# Mutations in a minibinder for a bacterial DUF3489 domain-containing protein

Our target is a DUF3489 domain-containing protein from bacteria.

Target sequence: MTTPQTKKQTPKTETKADMPKITKKALVQSLLEAEKGVTIEGIAKQTNWQNHTVRGHLSTMKKNNIVITSERIDGERRYFIKK

Starting binder sequence: SKIMIIKKLKEALSEVESKKDEYIRNPKKGKKMLKIVVEILKESSNEELKKEGLDYADGVAFEYEESGIDNEPEKAYEALRDMLRYLIERFENN

This is the structural model for those sequences.
């Protein structure tokens, strides 16, 4: 059962349309690519991860040579990936 | 062993809490303690808990970088302390 609690799985020739299309890792990528970026708390909310898990994931992305920048906006730090 | 890992984590937490002002005033002390915690975690034969703990430690290292930039050293201290409390509970319950 792969879903956000929706459908079941598939017959032999699969209907992949019912699977969640975005992994949590891909969701994080898309949030970081947004024009205004994202906060740690924003990522945590969207992924249902704890804040420390989010920070660990960003650290791993940096170790994999993904350039993540940040800027403090309105008392909160927002993170961005450049294209 | 699990018992030895818990003992070492509790000793680390006791130092971190009893020397709070030193750790806040000197972030390098917290970074050194974080390396010690990483070495403790590497002793675990529970691969799932070890991975969870090492990932958490990466997040605390990330916090030390950010709090340095923002001149908010208490946030890094709290992250280190909270990690130690969390890991002790995780190992005690598994």
């Amino acid at each position: 059962m792969t879903t956000p609690q929706t459908k079941k799985q598939t017959p032999k020739t699969e209907t992949k349309a019912d699977m969640p299309k975005i992994t949590k890792k891909a969701l994080v990528q898309s949030l970081l690519e947004a024009e205004k970026g994202v906060t740690i708390e924003g990522i945590a909310k969207q992924t249902n991860w704890q804040n420390h898990t989010v920070r660990g994931h960003l650290s791993t992305m940096k170790k994999n040579n993904i350039v993540i920048t940040s800027e403090r906006i309105d008392g909160e730090r927002r993170y961005f990936i450049k294209k | 062993s699990k018992i030895m890992i818990i003992k070492k984590l509790k000793e680390a937490l006791s130092e971190v809490e009893s020397k709070k002002d030193e750790y806040i005033r000197n972030p390098k002390k917290g970074k050194k303690m974080l390396k010690i915690v990483v070495e403790i975690l590497k002793e675990s034969s529970n691969e799932e808990l070890k991975k969870e703990g090492l990932d958490y430690a990466d997040g605390v290292a990330f916090e030390y970088e950010e709090s340095g930039i923002d001149n908010e050293p208490e946030k890094a201290y709290e992250a280190l302390r909270d990690m130690l409390r969390y890991l002790i509970e995780r190992f005690e319950n598994n």

Every structure and binding outcome here is a computer prediction, and none has been measured.

## E63Q

We begin on the binder's third helix, where E63 forms a salt bridge with target R55. E63Q trades the acid for a neutral amide of similar size.

This mutation is expected to enhance affinity greatly, and the candidate becomes our working design. Q63 lies against target R55 and hydrogen-bonds to it. Elsewhere, binder K75 no longer sits close to the like charge of target R72. A better fit against R55 and relief of that repulsion may both contribute.

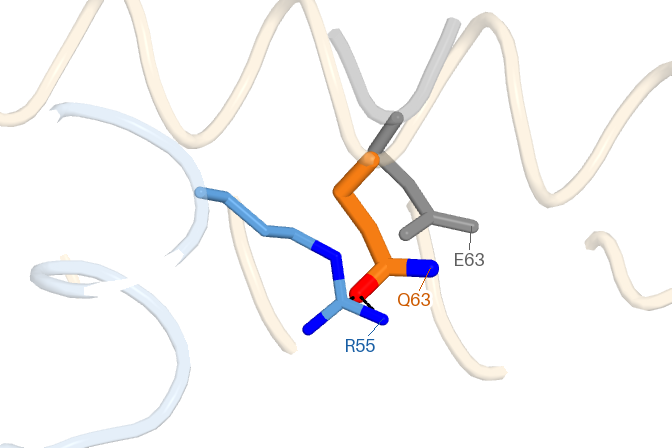
E63Q beside target R55, with the old side chain in gray, the new one in orange and target residues in blue. Throughout, dashed lines are the polar contacts of just the one model drawn; some don't hold up in repeat predictions, and the text doesn't count them.

## F62Y

Next door, binder F62 nestles among target R55, L58, S59, K62 and Y79. F62Y adds a hydroxyl to the tip of its ring.

We expect this to reduce affinity sharply, so F62 stays. The tyrosine touches the same residues, which leaves the loss unexplained by contacts alone. Perhaps its hydroxyl gives up water without finding a hydrogen-bond partner in return.

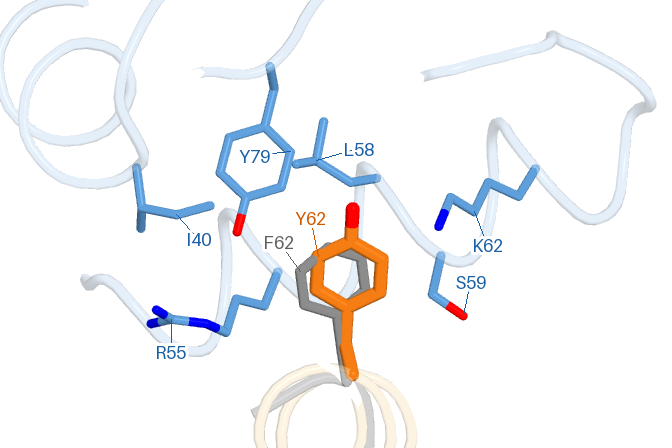
F62Y among target R55, L58, S59, K62 and Y79.

## G59D

Binder G59 just grazes target H52, R55 and G56. G59D puts a charged side chain where there was only a hydrogen.

A large reduction in affinity is expected, and we keep the glycine. The candidate cannot be placed reliably on the target. A plausible reading is that the helices approach too closely here to admit an aspartate.

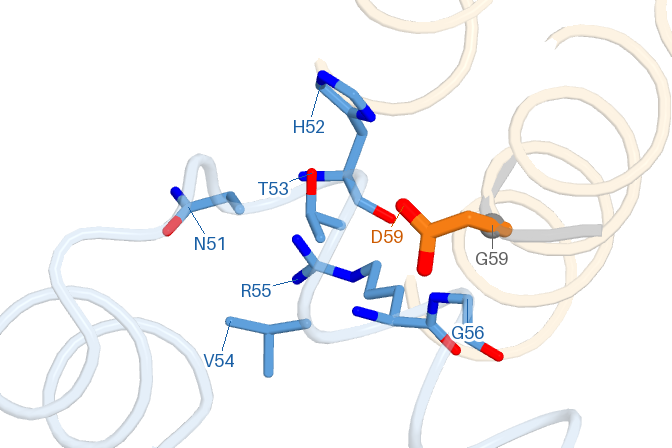
G59D laid onto the working design's pose, near target H52, R55 and G56.

## F62S

Back at binder position 62, F62S replaces the ring that reaches target R55, L58, S59, K62 and Y79 with a small polar group.

The swap is expected to reduce affinity and is not carried forward. Of those target neighbors, serine keeps only R55. The likely cost is the nonpolar surface that the ring had buried.

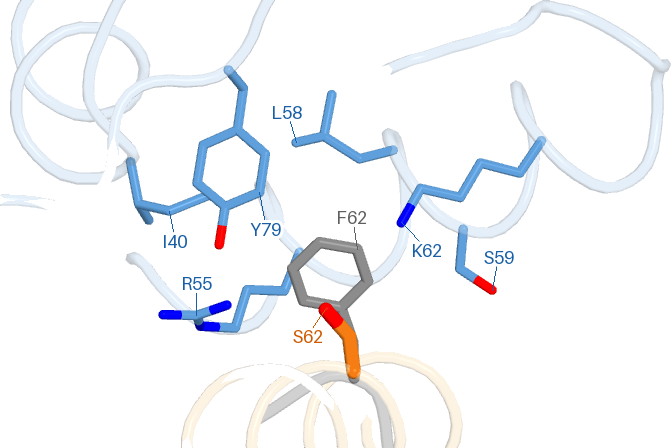
F62S with target R55, L58, S59, K62 and Y79 around it.

## Y56E

Now consider binder Y56, which leans on target H52. Y56E exchanges its aromatic ring for a flexible acid.

Predicted affinity is greatly reduced, so the working design keeps Y56. Yet E56 still touches target H52 and even hydrogen-bonds to it. Binder Y86 also reaches H52, while binder F62 loses target S59. These contacts do not readily explain so large a drop, though partly burying a charge could be costly.

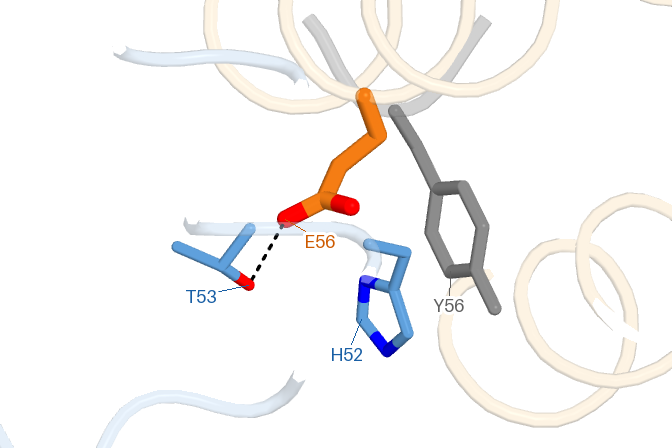
Y56E next to target H52 and T53.

## Y56S

Y56S takes the same ring away from target H52 and leaves a short side chain with a hydroxyl.

Affinity is expected to stay about the same, and we continue with Y56. Serine hydrogen-bonds to target H52, binder M83 and Y86 close in on that histidine, and Y86 also meets target Q50. Binder F62 loses touch with target S59 and K62. The gains may roughly balance the losses.

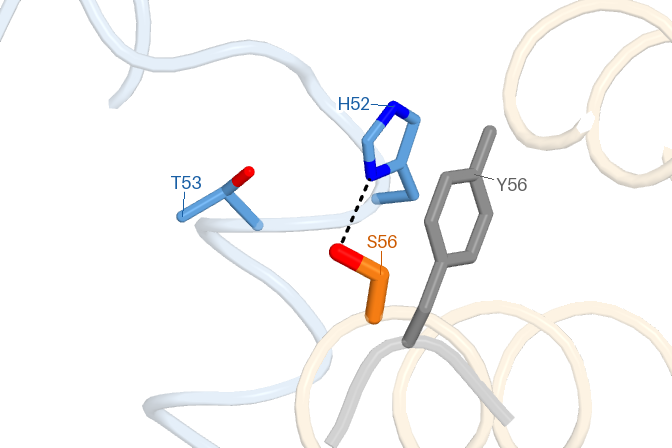
Y56S alongside target H52 and T53.

## Y56L

With Y56L, the tyrosine against target H52 becomes a branched, purely nonpolar residue.

This candidate is expected to have much reduced affinity, and we set it aside. No dependable bound arrangement emerges. Taken together, the variants suggest that this site suits a neutral side chain with a hydroxyl, which tyrosine and serine offer and glutamate and leucine do not.

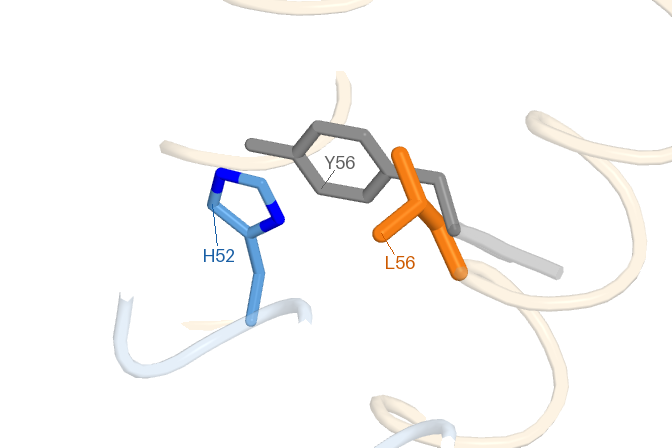
Y56L beside target H52.

## Y56H, Q63Y and D70Q

Here three binder residues change together. Y56H alters the ring against target H52, Q63Y replaces the amide bonded to target R55, and D70Q neutralizes the acid that pairs with target R72 and R77.

The set is expected to reduce affinity severely, and none of it is kept. The binding mode becomes uncertain. Losing the charge at binder position 70 is a reasonable suspect, but we cannot separate it from the other mutations.

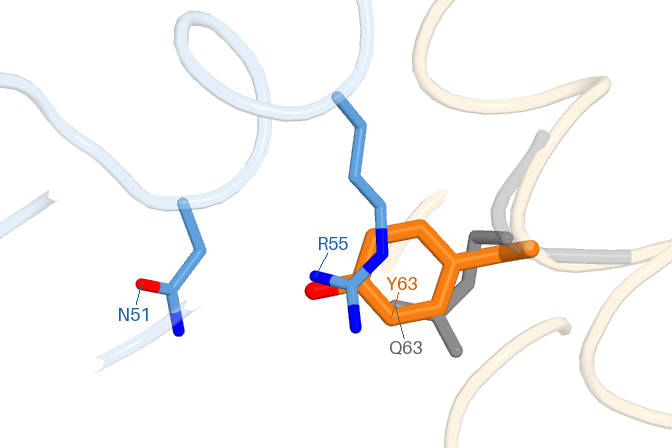
Q63Y overlaid on the working design's pose, with target N51 and R55.

## D55F

Toward the other end of the helix, binder D55 makes only glancing contact with target G56. D55F substitutes a large hydrophobic ring.

We expect enhanced affinity from this mutation, and F55 joins Q63 in the working design. The ring spreads over target T53, G56 and H57. Glycine leaves a shallow hollow on a helix surface, and phenylalanine probably covers it more favorably than a small, strongly hydrated acid can.

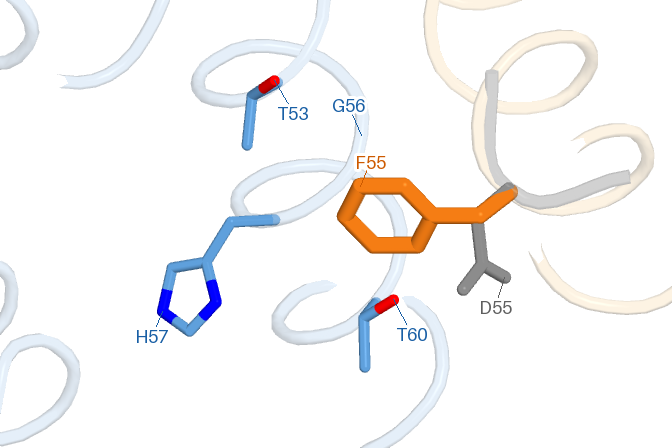
D55F facing target T53, G56, H57 and T60.

## E66D

Binder E66 rests against target R77 and Y79, with a salt bridge to the former and a hydrogen bond to the latter. E66D shortens it by one methylene.

Little change in affinity is predicted, so E66 remains. D66 retains only its packing against target Y79, and the binder shifts. Binder D58 gains a backbone hydrogen bond with target S59, and binder E72 pairs with target R77. Meanwhile, target R55 loses its contact with binder F62 and its hydrogen bond to Q63, and binder D70 stops lying against target R72. The rearrangement seems to be an even trade.

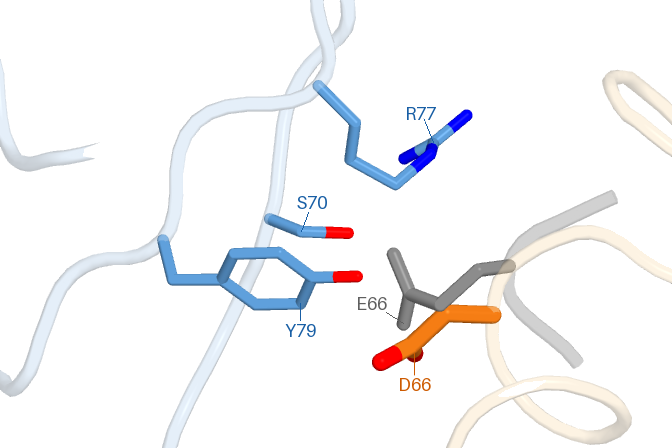
E66D near target S70, R77 and Y79.

## Q63W, E65D and E66Y

Q63W puts an indole where the binder hydrogen-bonds to target R55. E65D shortens a residue with no lasting target contact, and E66Y replaces the acid that engages target R77 and Y79.

Together they are expected to reduce affinity greatly, leaving the working design unchanged. We get no trustworthy picture of this complex. Bulky rings may crowd sites that suit slimmer polar groups, although no individual mutation can be blamed.

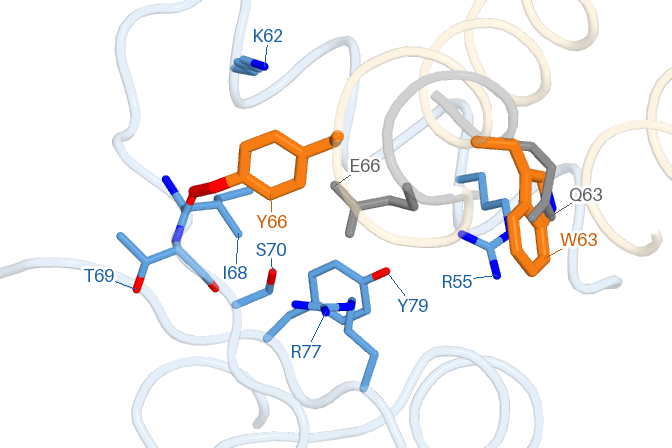
E66Y and Q63W, with target residues including R55, R77 and Y79.

## F55Y, E66W and I69A

F55Y adds a hydroxyl to the ring covering target T53, G56 and H57. E66W replaces the acid at target R77 and Y79, and I69A trims a side chain that brushes R77.

The expected result is a steep reduction in affinity, and the candidate is dropped. Y55 hydrogen-bonds to the backbone of target T53 and H57, W66 touches target I68, T69, S70, R77 and Y79, and A69 has no persistent partner. The binder shifts, with the same gains and losses elsewhere as under E66D. The new contacts apparently fail to pay their way, but they do not tell us why.

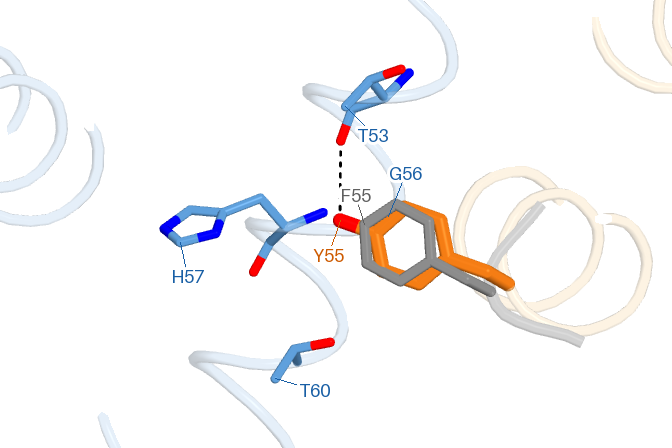
F55Y opposite target T53, G56, H57 and T60.

## F62G

F62G removes the whole side chain from its place among target R55, L58, S59, K62 and Y79.

That is expected to reduce affinity heavily, so we retain F62. Glycine only skims target R55, and the binder moves. Lost packing probably combines with glycine's tendency to destabilize a helix.

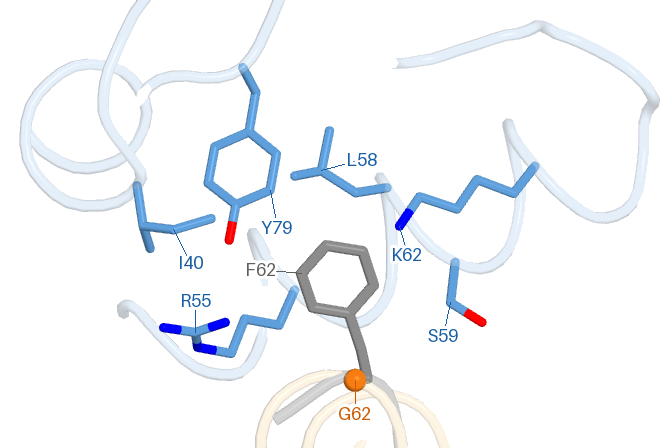
F62G amid target R55, L58, S59, K62 and Y79.

## F55A

F55A cuts the ring over target T53, G56 and H57 back to a methyl group.

Reduced affinity is the prediction, and F55 stays. Like the starting aspartate, alanine scarcely reaches target G56. This suggests that phenylalanine's advantage involves covering surface as well as removing a charge.

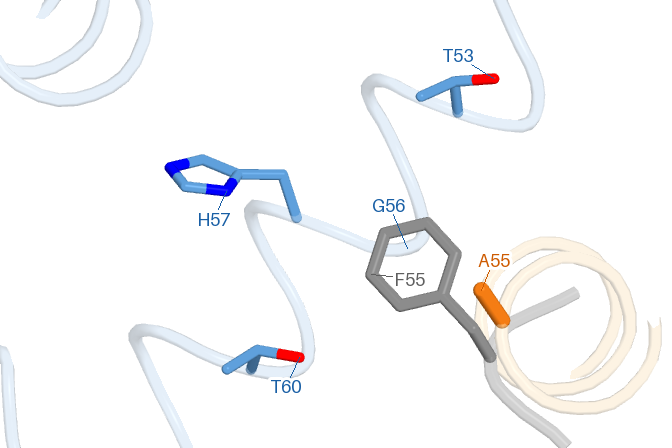
F55A across from target T53, G56, H57 and T60.

## D58L, F62Q and D70I

D58L and D70I put hydrophobic residues in place of binder acids, the first paired with target K63 and the second with target R72 and R77. F62Q swaps the ring beside target L58, Y79 and their neighbors for an amide.

We expect a major reduction in affinity and keep none of these. The candidate has no well-defined position on the target. Removing salt bridges at both ends of the site may be responsible, though the missing ring could matter too.

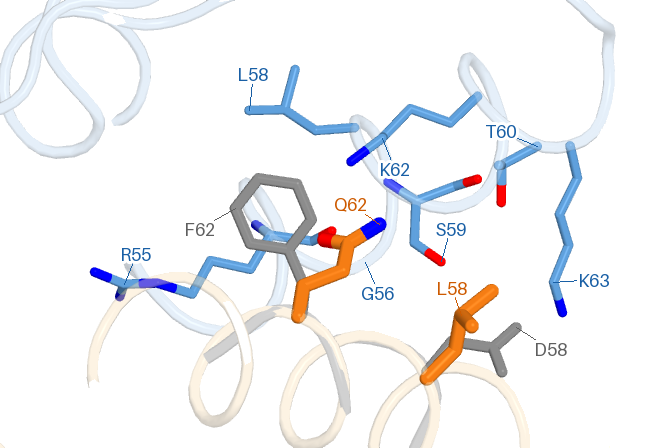
F62Q and D58L superimposed on the working design's pose, near target R55, L58, S59, K62 and K63.

## F55L, F62S and E66D

This candidate shrinks three binder side chains. F55L replaces the ring on target T53, G56 and H57. F62S removes the ring among target R55, L58, S59, K62 and Y79, and E66D shortens the acid at target R77 and Y79.

The combination is expected to enhance affinity, and all three mutations enter the working design. In a shifted pose, L55 covers target G56 and S62 hydrogen-bonds to target R55. D66 forms a salt bridge with that same arginine, while touching target R77 and hydrogen-bonding to target Y79.

Recall that F62S alone, in an earlier background, reduced predicted affinity, and E66D alone made little difference. Perhaps removing the ring lets serine and aspartate converge on target R55. Leucine's share is never isolated, so the credit belongs to the set.

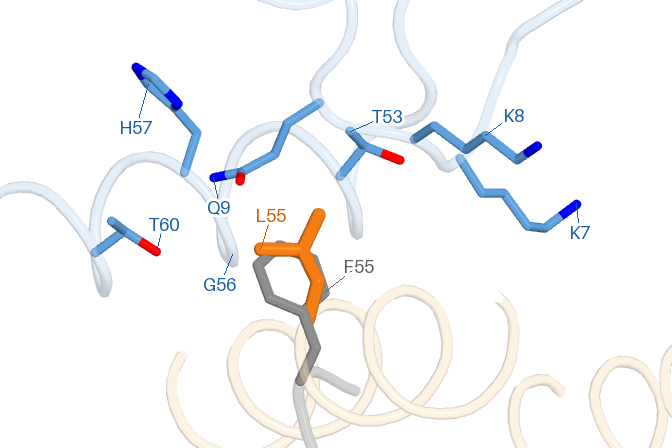
F55L with nearby target residues, including T53, G56, H57 and T60.

## S62D, D66K and D70A

S62D puts an acid in place of the serine bonded to target R55. D66K reverses the charge beside target R55, R77 and Y79, and D70A removes the acid paired with target R72 and R77.

Affinity is expected to be far lower, and the working design stands. No reliable complex is predicted. Placing a lysine among arginines while removing their acidic partners probably spoils the charge match, though the separate effects are unknown.

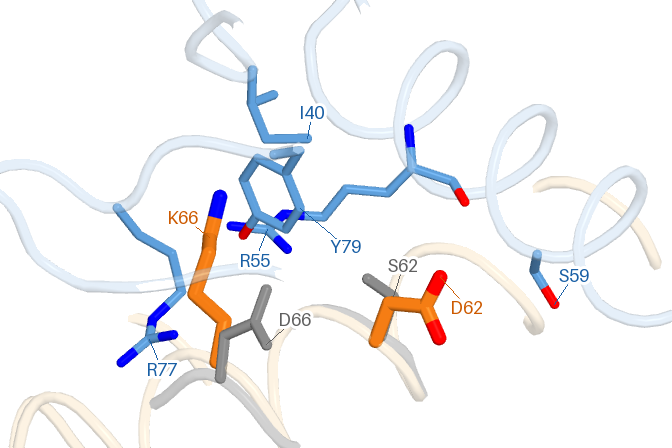
S62D and D66K mapped onto the working design's pose, with target R55, S59, R77 and Y79.

## What this target wants from a binder

The best design in the series differs from the start by D55L, F62S, E63Q and E66D, and is expected to have greatly enhanced affinity.

Final binder sequence: SKIMIIKKLKEALSEVESKKDEYIRNPKKGKKMLKIVVEILKESSNEELKKEGLLYADGVASQYEDSGIDNEPEKAYEALRDMLRYLIERFENN

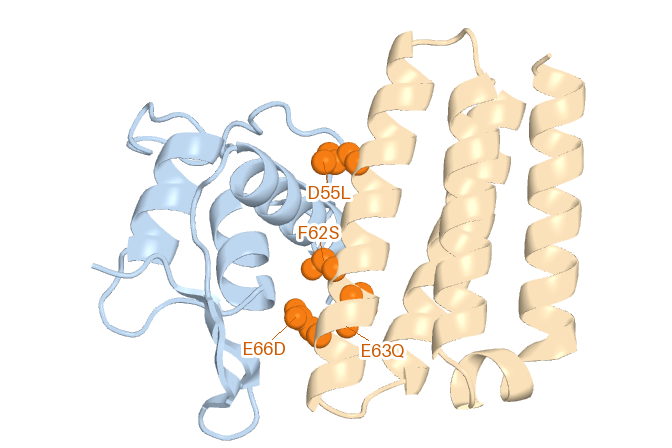
The whole final complex, with the target in pale blue, the binder in pale orange and side chains that differ from the start as orange spheres.

The predictions favor a binder helix that meets this positively charged surface with well-placed acids. Binder D58 pairs with target K63, D66 with target R55, and D70 with target R72 and R77, while binder E72 reaches target R72 from a loop. Extra negative charge is not always preferred: at binder position 63, neutral glutamine outranks glutamate against target R55.

Near target G56 and H52, the predictions favor a sizable hydrophobic residue at binder position 55, glycine over aspartate at 59, and tyrosine or serine over glutamate or leucine at 56. Binder position 62 depends on its company. Phenylalanine beats every single replacement tried, yet serine alongside L55 and D66 gives the best predicted affinity.

They disfavor tyrosine or glycine at binder position 62, along with combinations that put bulky aromatics at 63 or 66 or strip the acid from 70. Above all, they favor side chains that fit together around target R55, with neutral hydrogen-bonding groups at binder positions 62 and 63 and a short acid at 66.